# Antibody substitutions against a Catenovulum STAS domain

A tyrosine on a strand marks this site on a STAS domain-containing protein from Catenovulum, beside a helix bearing acidic and aliphatic side chains. The binder is an antibody Fv.

Target: MTQYTRYQLEKIANITKAEEILNDFRELKVLGQNVKLDASQVERIDTSVLQLIVSLKKSLKEQELELEIENANQVVTNAACICGLNKVLSIN

Starting design: VH: EVKLVESGGGLVQPGGSLRLACATSGFTGSISEMSWVRQPPGKALEWLGFILNVPGSSTTEYSASVKGRFTISRDNSQSSLYLQMNTLRAEDSATYYCARNQFLETLAFAYWGQGTLVTVSA VL: DIVMTQSPSSLAVSAGEKVTMNCKSSQSLFDSRRGKNLLAWYQQKPGQSPKLLIYWASTRESGVPDRFTGSGSGTDFALTISSVQAEDLAVYYCKQSLQGTTFGGGTKLEIK

Structure prediction before any mutation:
Amino acid sequence: MTQYTRYQLEKIANITKAEEILNDFRELKVLGQNVKLDASQVERIDTSVLQLIVSLKKSLKEQELELEIENANQVVTNAACICGLNKVLSIN
Amino acid sequence: EVKLVESGGGLVQPGGSLRLACATSGFTGSISEMSWVRQPPGKALEWLGFILNVPGSSTTEYSASVKGRFTISRDNSQSSLYLQMNTLRAEDSATYYCARNQFLETLAFAYWGQGTLVTVSA
Amino acid sequence: DIVMTQSPSSLAVSAGEKVTMNCKSSQSLFDSRRGKNLLAWYQQKPGQSPKLLIYWASTRESGVPDRFTGSGSGTDFALTISSVQAEDLAVYYCKQSLQGTTFGGGTKLEIK
């Protein structure tokens, strides 16, 4: 049985929300489930939040769990590519 | 400052319904696991259930004593927690607390409200 | 369901004495994924809400005096107060969080 937690990123996912997102990601790390990040509503994202996602992915992998980014829009894919993080986050 | 405040307690007849609220403030982040706990006068604490709220999803679990009669929910802003109590009985008379951990990993209630009294009496 | 049993149900001691109260669970509270025993202790003074003292069986919550010590593992746990003070008058509850949540019946501490 594959269990997962779905987490919806807000419209603004940049440095102004980084503390809130970091706190949420700390909680996701301890739930013991795969994570699906829903990026469908994201209108702004920066390297601070992208690095939080990379950190979460690494932490989950240490528990043999996976992180998947779903519904990445052009804002998210462009930011990831510009930051050189598109491969590690598995988004094109 | 972290704060939990219950409201909505009162006198209700057997078979009636009541909705309790717990206003929350001072927490950072949107993920939370919050519980309702009750205590009949002079008796032990009894856990009733929790809601684990994650942006975009939520999960509830209930104790056997209230499953099917009580429902835990949160509003869209996630600043209020509710306990909908239906088909109330005399044994449901108690002080009702909302409680929250600081971090999910501790699985311990670091924050408690002051409680709200529910009396079920004919 | 996990049953939590506390003993004694009540006790009275003089200020300055050491007390130990016990909590037993019907099955082990050790969670291998977290590497912790999922047992917490709460203090409830008369007319007040419960207050967290100890989590993970032996970790003291911030602001809790050093005289409060949690110990034990598996199914057998204890809360020790090394030198009881007048403000320690309360009912003490243990709680498991391995499967759902269950409180013990409480131990009432009185100060002579």

All structures and outcomes here are computed rather than measured, so every statement about binding is a prediction from a modeled interface. Binder residues are marked HC (heavy chain) or LC (light chain), unmarked residues belong to the target, and numbering is sequential along each chain. The starting design is the first running best.

Variant 1. HC Pro55→Asp, in CDR-H2, underperforms by a wide margin in silico. The proline rests against Tyr7 and shares a backbone hydrogen bond with Gln8, whereas the variant cannot be placed reliably. A compact, nonpolar ring probably suits this strand better than a carboxylate does.

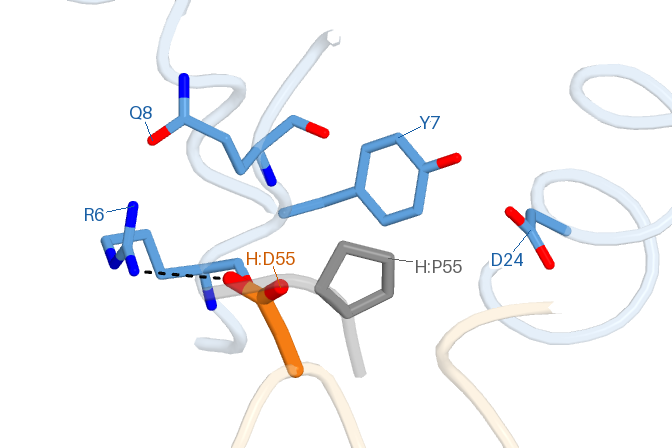
HC Pro55→Asp, with the old side chain gray, the new one orange, and target Arg6, Tyr7, Gln8 and Asp24 blue. In every panel, a dashed line is a polar contact in that particular model; the discussion ignores those that don't recur across predictions.

Variant 2. The calculation disfavors HC Leu104→Arg, in CDR-H3. Leucine lies against Glu27 and Leu31 and makes a backbone hydrogen bond to Glu27. Arginine keeps only the Leu31 contact and forms no salt bridge, although HC Pro55 gains packing with Gln8. Fit appears to matter more here than complementary charge.

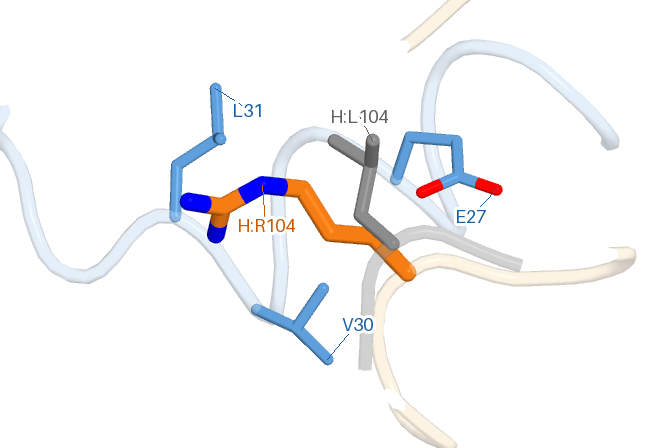
HC Leu104→Arg with target Glu27, Val30 and Leu31.

Variant 3. HC Leu52→Trp/HC Pro55→Asn/HC Leu104→Trp is strongly disfavored. Both leucines originally touch Leu31 and the proline meets Tyr7, but no dependable complex emerges afterward. Two tryptophans may crowd the helix, though their effect cannot be separated from the loss of proline.

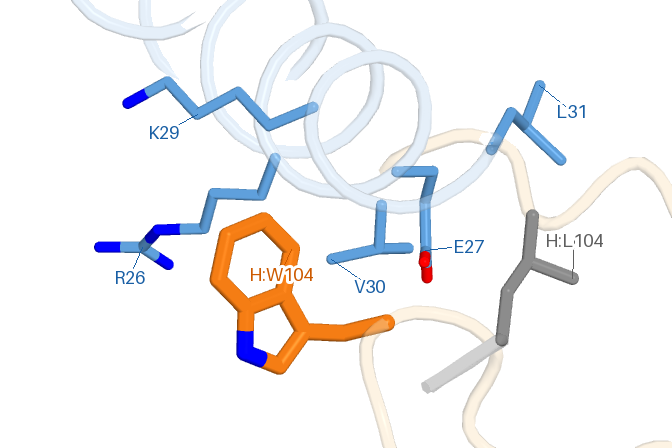
HC Leu104→Trp laid onto the earlier design's pose, with target Glu27, Val30 and Leu31.

Variant 4. HC Thr28→His, in CDR-H1, leaves the prediction about level and is not kept. Threonine's packing against Glu19 gives way to a glancing contact with Asn23, suggesting that this position contributes little.

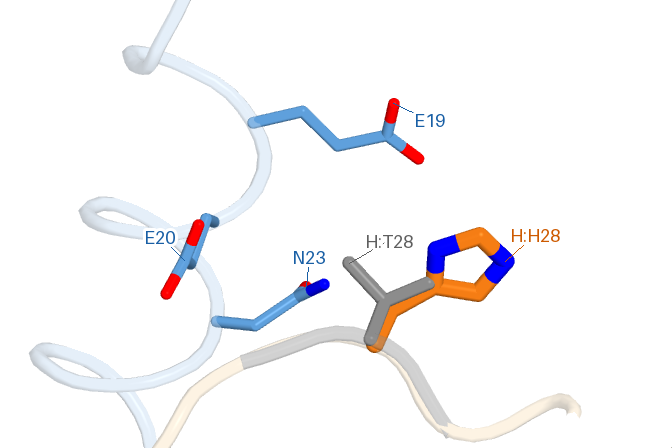
HC Thr28→His with target Glu19, Glu20 and Asn23.

Variant 5. HC Ser30→Arg, in CDR-H1, outperforms the start in silico and becomes the running best. Serine offers a hydrogen bond to Glu20 and a backbone hydrogen bond to Asp24. Arginine forms salt bridges with Glu10, Glu20 and Asp24, packs against the latter two, and hydrogen-bonds to Tyr7. Its long, positive side chain seems well matched to this acidic cluster. That apparently outweighs three lost contacts: HC Ile31 with Tyr7, and the hydrogen bonds from HC Leu104 to Glu27 and from LC Arg33 to Val30.

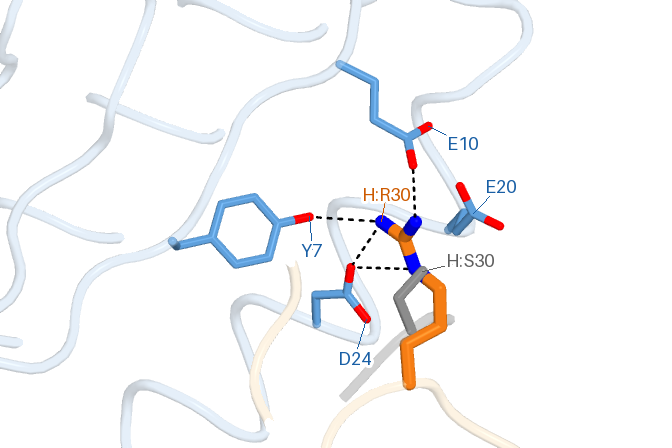
HC Ser30→Arg with target Tyr7, Glu10, Glu20 and Asp24.

Variant 6. HC Gly29→Ser/LC Arg34→Ser underperforms severely in silico. The CDR-H1 glycine has no steady target contact and the CDR-L1 arginine only grazes Val30 and Leu31, yet the variant has no trustworthy placement. Such sparse contacts do not explain the drop.

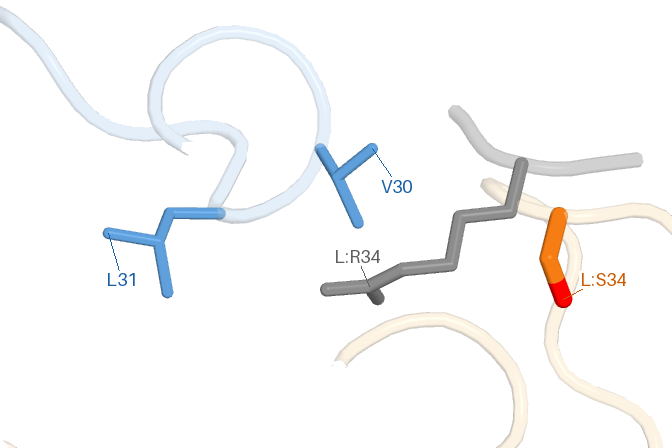
LC Arg34→Ser with target Val30 and Leu31.

Variant 7. HC Arg30→His/HC Gly56→Pro roughly ties with the running best, which stays in place. Histidine gives up the salt bridges but has a hydrogen bond to Glu10 and a backbone one to Asp24. Proline settles against Gln8, which glycine only brushes, and HC Thr28 gains contacts with Glu19, Glu20 and Asn23, while HC Ser57 loses its bond to Arg6. Gains and losses may cancel.

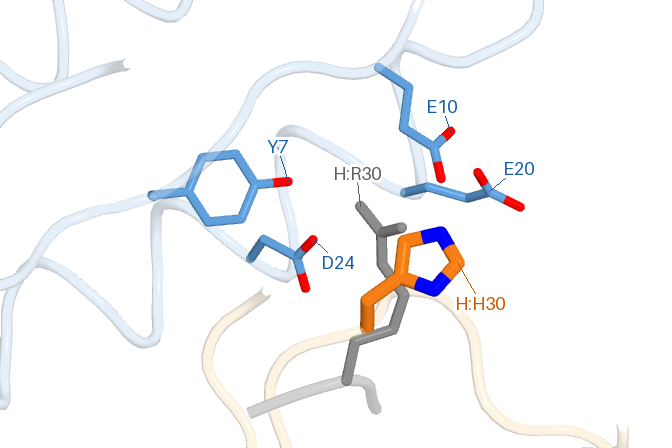
HC Arg30→His with target Tyr7, Glu10, Glu20 and Asp24.

Variant 8. The calculation is essentially indifferent to HC Glu33→Ile, in CDR-H1, and it is not retained. Glutamate has no persistent target contact and isoleucine scarcely reaches Leu31, so the interface changes little.

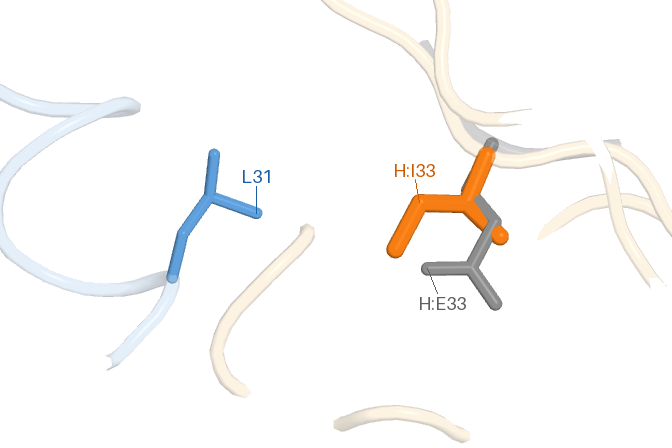
HC Glu33→Ile with target Leu31.

Variant 9. HC Gly29→Ser/HC Ser58→Glu/LC Gly100→Leu is disfavored by the calculation. None of these positions, in CDR-H1, CDR-H2 and CDR-L3, steadily touches the target before or after, and HC Leu104 even regains its backbone bond to Glu27. The contacts leave the decline unexplained.

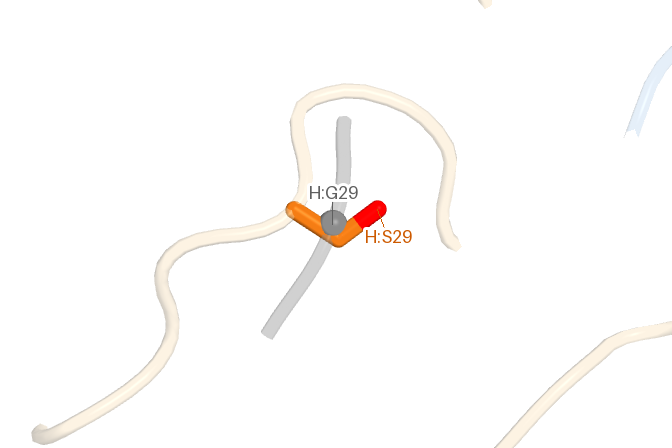
HC Gly29→Ser, with no target residue close enough to draw.

Variant 10. HC Arg30→Asp underperforms the running best in silico. The salt bridges disappear, and a negative charge now sits near Glu10 and Asp24. Repulsion is a likely cost, and renewed contacts from HC Ile31 and HC Leu104 fail to make up the difference.

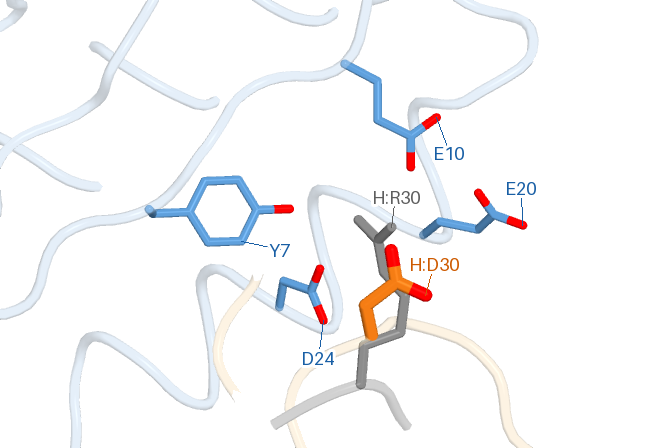
HC Arg30→Asp with target Tyr7, Glu10, Glu20 and Asp24.

Variant 11. The calculation heavily disfavors HC Leu52→Phe/LC Arg33→Glu. Beforehand, the CDR-H2 leucine meets Leu31 and the CDR-L1 arginine meets Gly32; afterward, the arrangement is too uncertain to read. Aromatic bulk, charge reversal or both could be responsible.

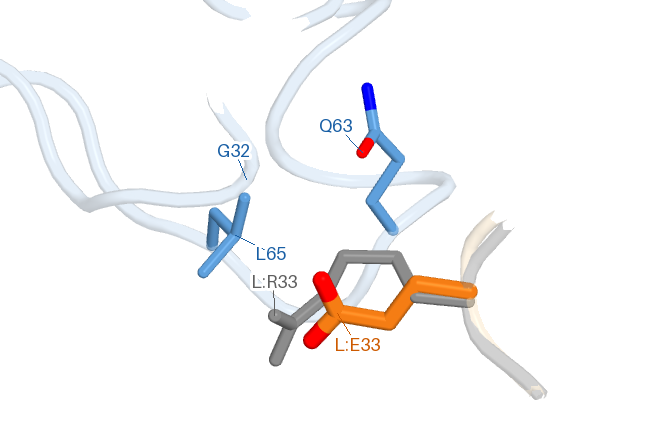
LC Arg33→Glu laid onto the earlier design's pose, with target Gly32, Gln63 and Leu65.

Variant 12. LC Arg33→Leu performs on a par with the running best in silico and is not carried forward. Leucine preserves the packing against Gly32 and adds Gln63, so a positive charge seems dispensable here.

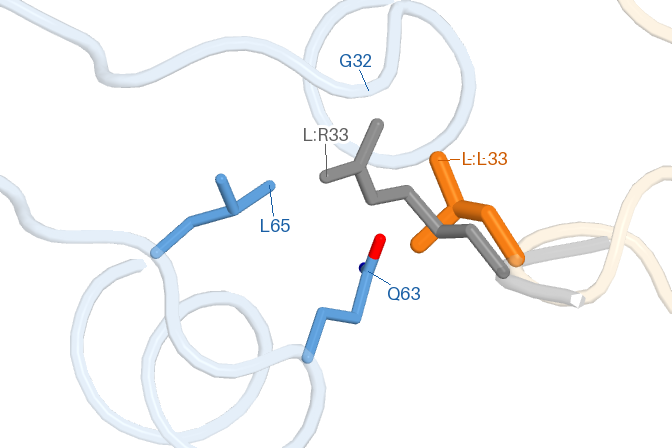
LC Arg33→Leu with target Gly32, Gln63 and Leu65.

Variant 13. HC Pro55→Val/HC Leu104→Lys greatly underperforms in silico. Valine reproduces proline's contacts with Tyr7 and Gln8, but lysine abandons leucine's packing against Glu27 and Leu31 and merely skims Val30. That points toward the lysine, although losing proline's rigidity may also matter.

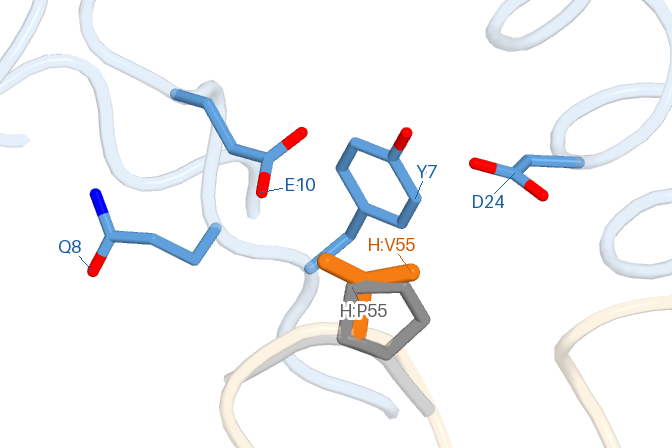
HC Pro55→Val with target Tyr7, Gln8, Glu10 and Asp24.

Variant 14. HC Arg30→Asn/HC Leu104→Tyr/HC Glu105→Leu is sharply disfavored. Neutral asparagine replaces arginine's network with just a backbone hydrogen bond to Asp24. Tyrosine still meets Leu31 but exchanges packing against Glu27 for a backbone bond, and HC Leu105 keeps the Val30 contact. The missing salt bridges are a plausible cause, though not an isolated one.

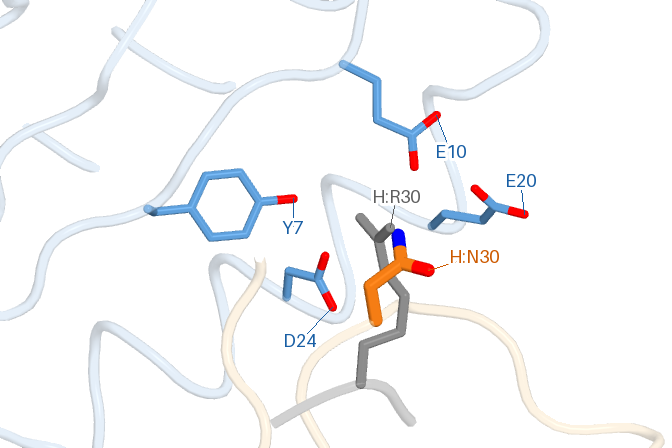
HC Arg30→Asn with target Tyr7, Glu10, Glu20 and Asp24.

Variant 15. The calculation favors HC Asn53→Ile/LC Glu61→Ala, and both substitutions join HC Arg30 in the running best. Neither position, in CDR-H2 and CDR-L2 respectively, holds a steady target contact before or after, so contacts do not account for the gain. Altered loop shape or less negative charge near an acidic site might contribute.

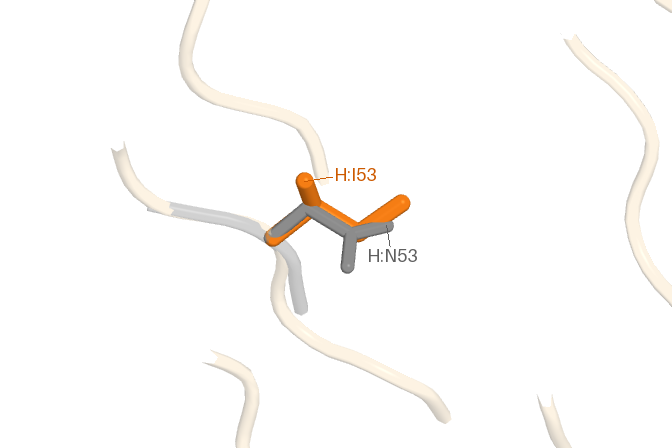
HC Asn53→Ile, with no target residue close enough to draw.

Variant 16. HC Arg30→Phe/HC Leu104→Pro/HC Glu105→Ile falls far below the new running best in silico. The original residues engage the acidic cluster, Glu27, Leu31 and Val30, whereas the variant yields no credible pose. Disturbing CDR-H1 and CDR-H3 together probably removes too much support.

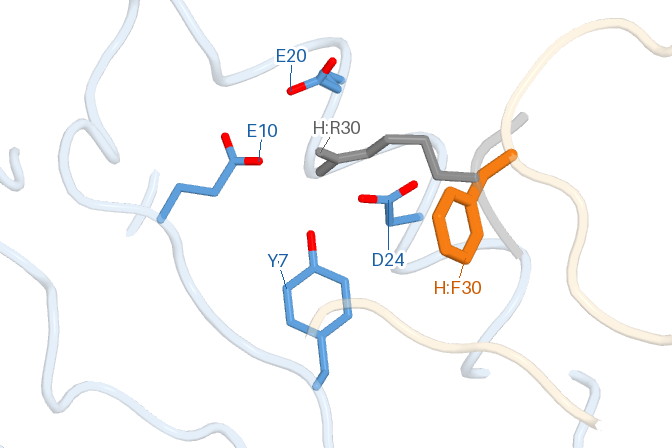
HC Arg30→Phe laid onto the earlier design's pose, with target Tyr7, Glu10, Glu20 and Asp24.

Variant 17. HC Arg30→Lys/HC Leu52→Tyr/LC Arg33→Tyr is strongly disfavored by the calculation. Lysine keeps the salt bridges to Glu10 and Glu20 but loses the one to Asp24 and the bond to Tyr7. HC Tyr52 still touches Leu31, while LC Tyr33 trades packing against Gln63 and Leu65 for hydrogen bonds to Gly32 and Gln63 and packing against Gly32. HC Thr28 and HC Ile31 gain contacts, and HC Ser57 lets go of Arg6. Positive charge alone may not replace arginine's geometry, but either tyrosine could also be at fault.

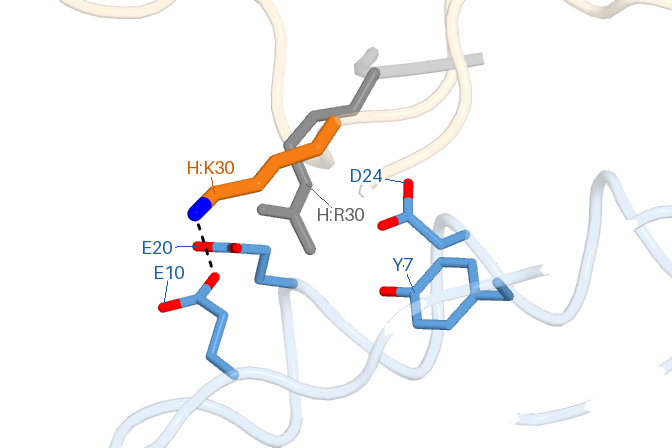
HC Arg30→Lys with target Tyr7, Glu10, Glu20 and Asp24.

Variant 18. HC Glu33→Ile/HC Phe103→Gly/LC Gly100→Leu outperforms the running best in silico, and all three substitutions are kept. None of the old residues steadily contacts the target, and of the new ones only the CDR-H3 glycine brushes it, at Glu27. Elsewhere, HC Leu104 recovers its backbone bond to Glu27 and LC Arg34 packs against Val30, while HC Arg30 releases Glu20. Glycine may let the loop settle against the helix, but it is never tested alone. The isoleucine, neutral by itself earlier, and the leucine could help in combination.

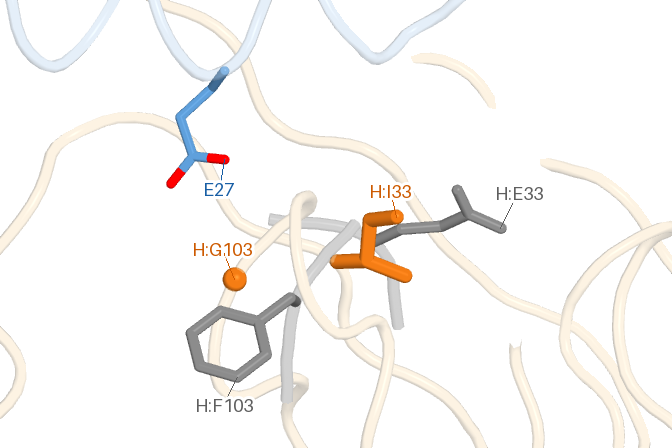
HC Phe103→Gly and HC Glu33→Ile with target Glu27.

Variant 18 is the best design overall, and its predicted binding is far better than that of the start, with a confidently modeled interface. It carries HC Ser30→Arg/HC Glu33→Ile/HC Asn53→Ile/HC Phe103→Gly/LC Glu61→Ala/LC Gly100→Leu.

Final design: VH: EVKLVESGGGLVQPGGSLRLACATSGFTGRISIMSWVRQPPGKALEWLGFILIVPGSSTTEYSASVKGRFTISRDNSQSSLYLQMNTLRAEDSATYYCARNQGLETLAFAYWGQGTLVTVSA VL: DIVMTQSPSSLAVSAGEKVTMNCKSSQSLFDSRRGKNLLAWYQQKPGQSPKLLIYWASTRASGVPDRFTGSGSGTDFALTISSVQAEDLAVYYCKQSLQLTTFGGGTKLEIK

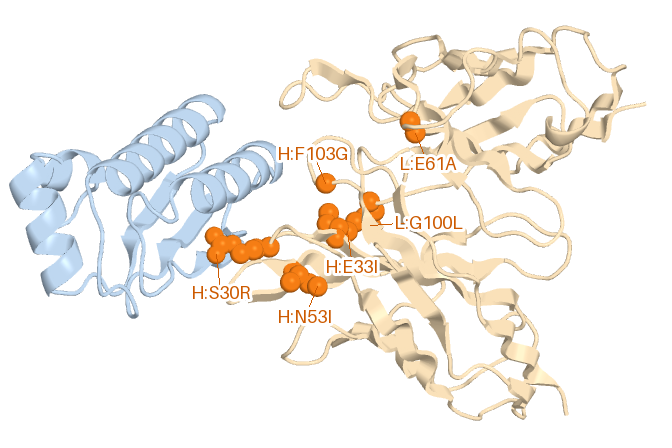
The final complex, with the target pale blue, the binder pale orange, and side chains that differ from the start as orange spheres.

For this target, the predictions favor arginine at HC 30, reaching Tyr7, Glu10 and Asp24, with HC Ile31 lying along the helix beside it. Histidine at HC 30 keeps pace in its one test, alongside HC Pro56. The predictions also favor leucines at HC 52 and HC 104 around Leu31, and compact HC Val54, HC Pro55 and HC Ser57 along the strand from Thr5 to Gln8. HC Glu105 and LC Arg34 cover Val30, while LC 33 tolerates leucine and HC 28 tolerates histidine.

The calculations argue against aspartate at HC 30 or HC 55 and against positive charge at HC 104. Aromatic replacements for the two leucines, and serine at HC 29, also look risky, though they appear only in combinations. Once the main contacts are in place, further predicted gains come from grouped substitutions at positions that hardly touch the target.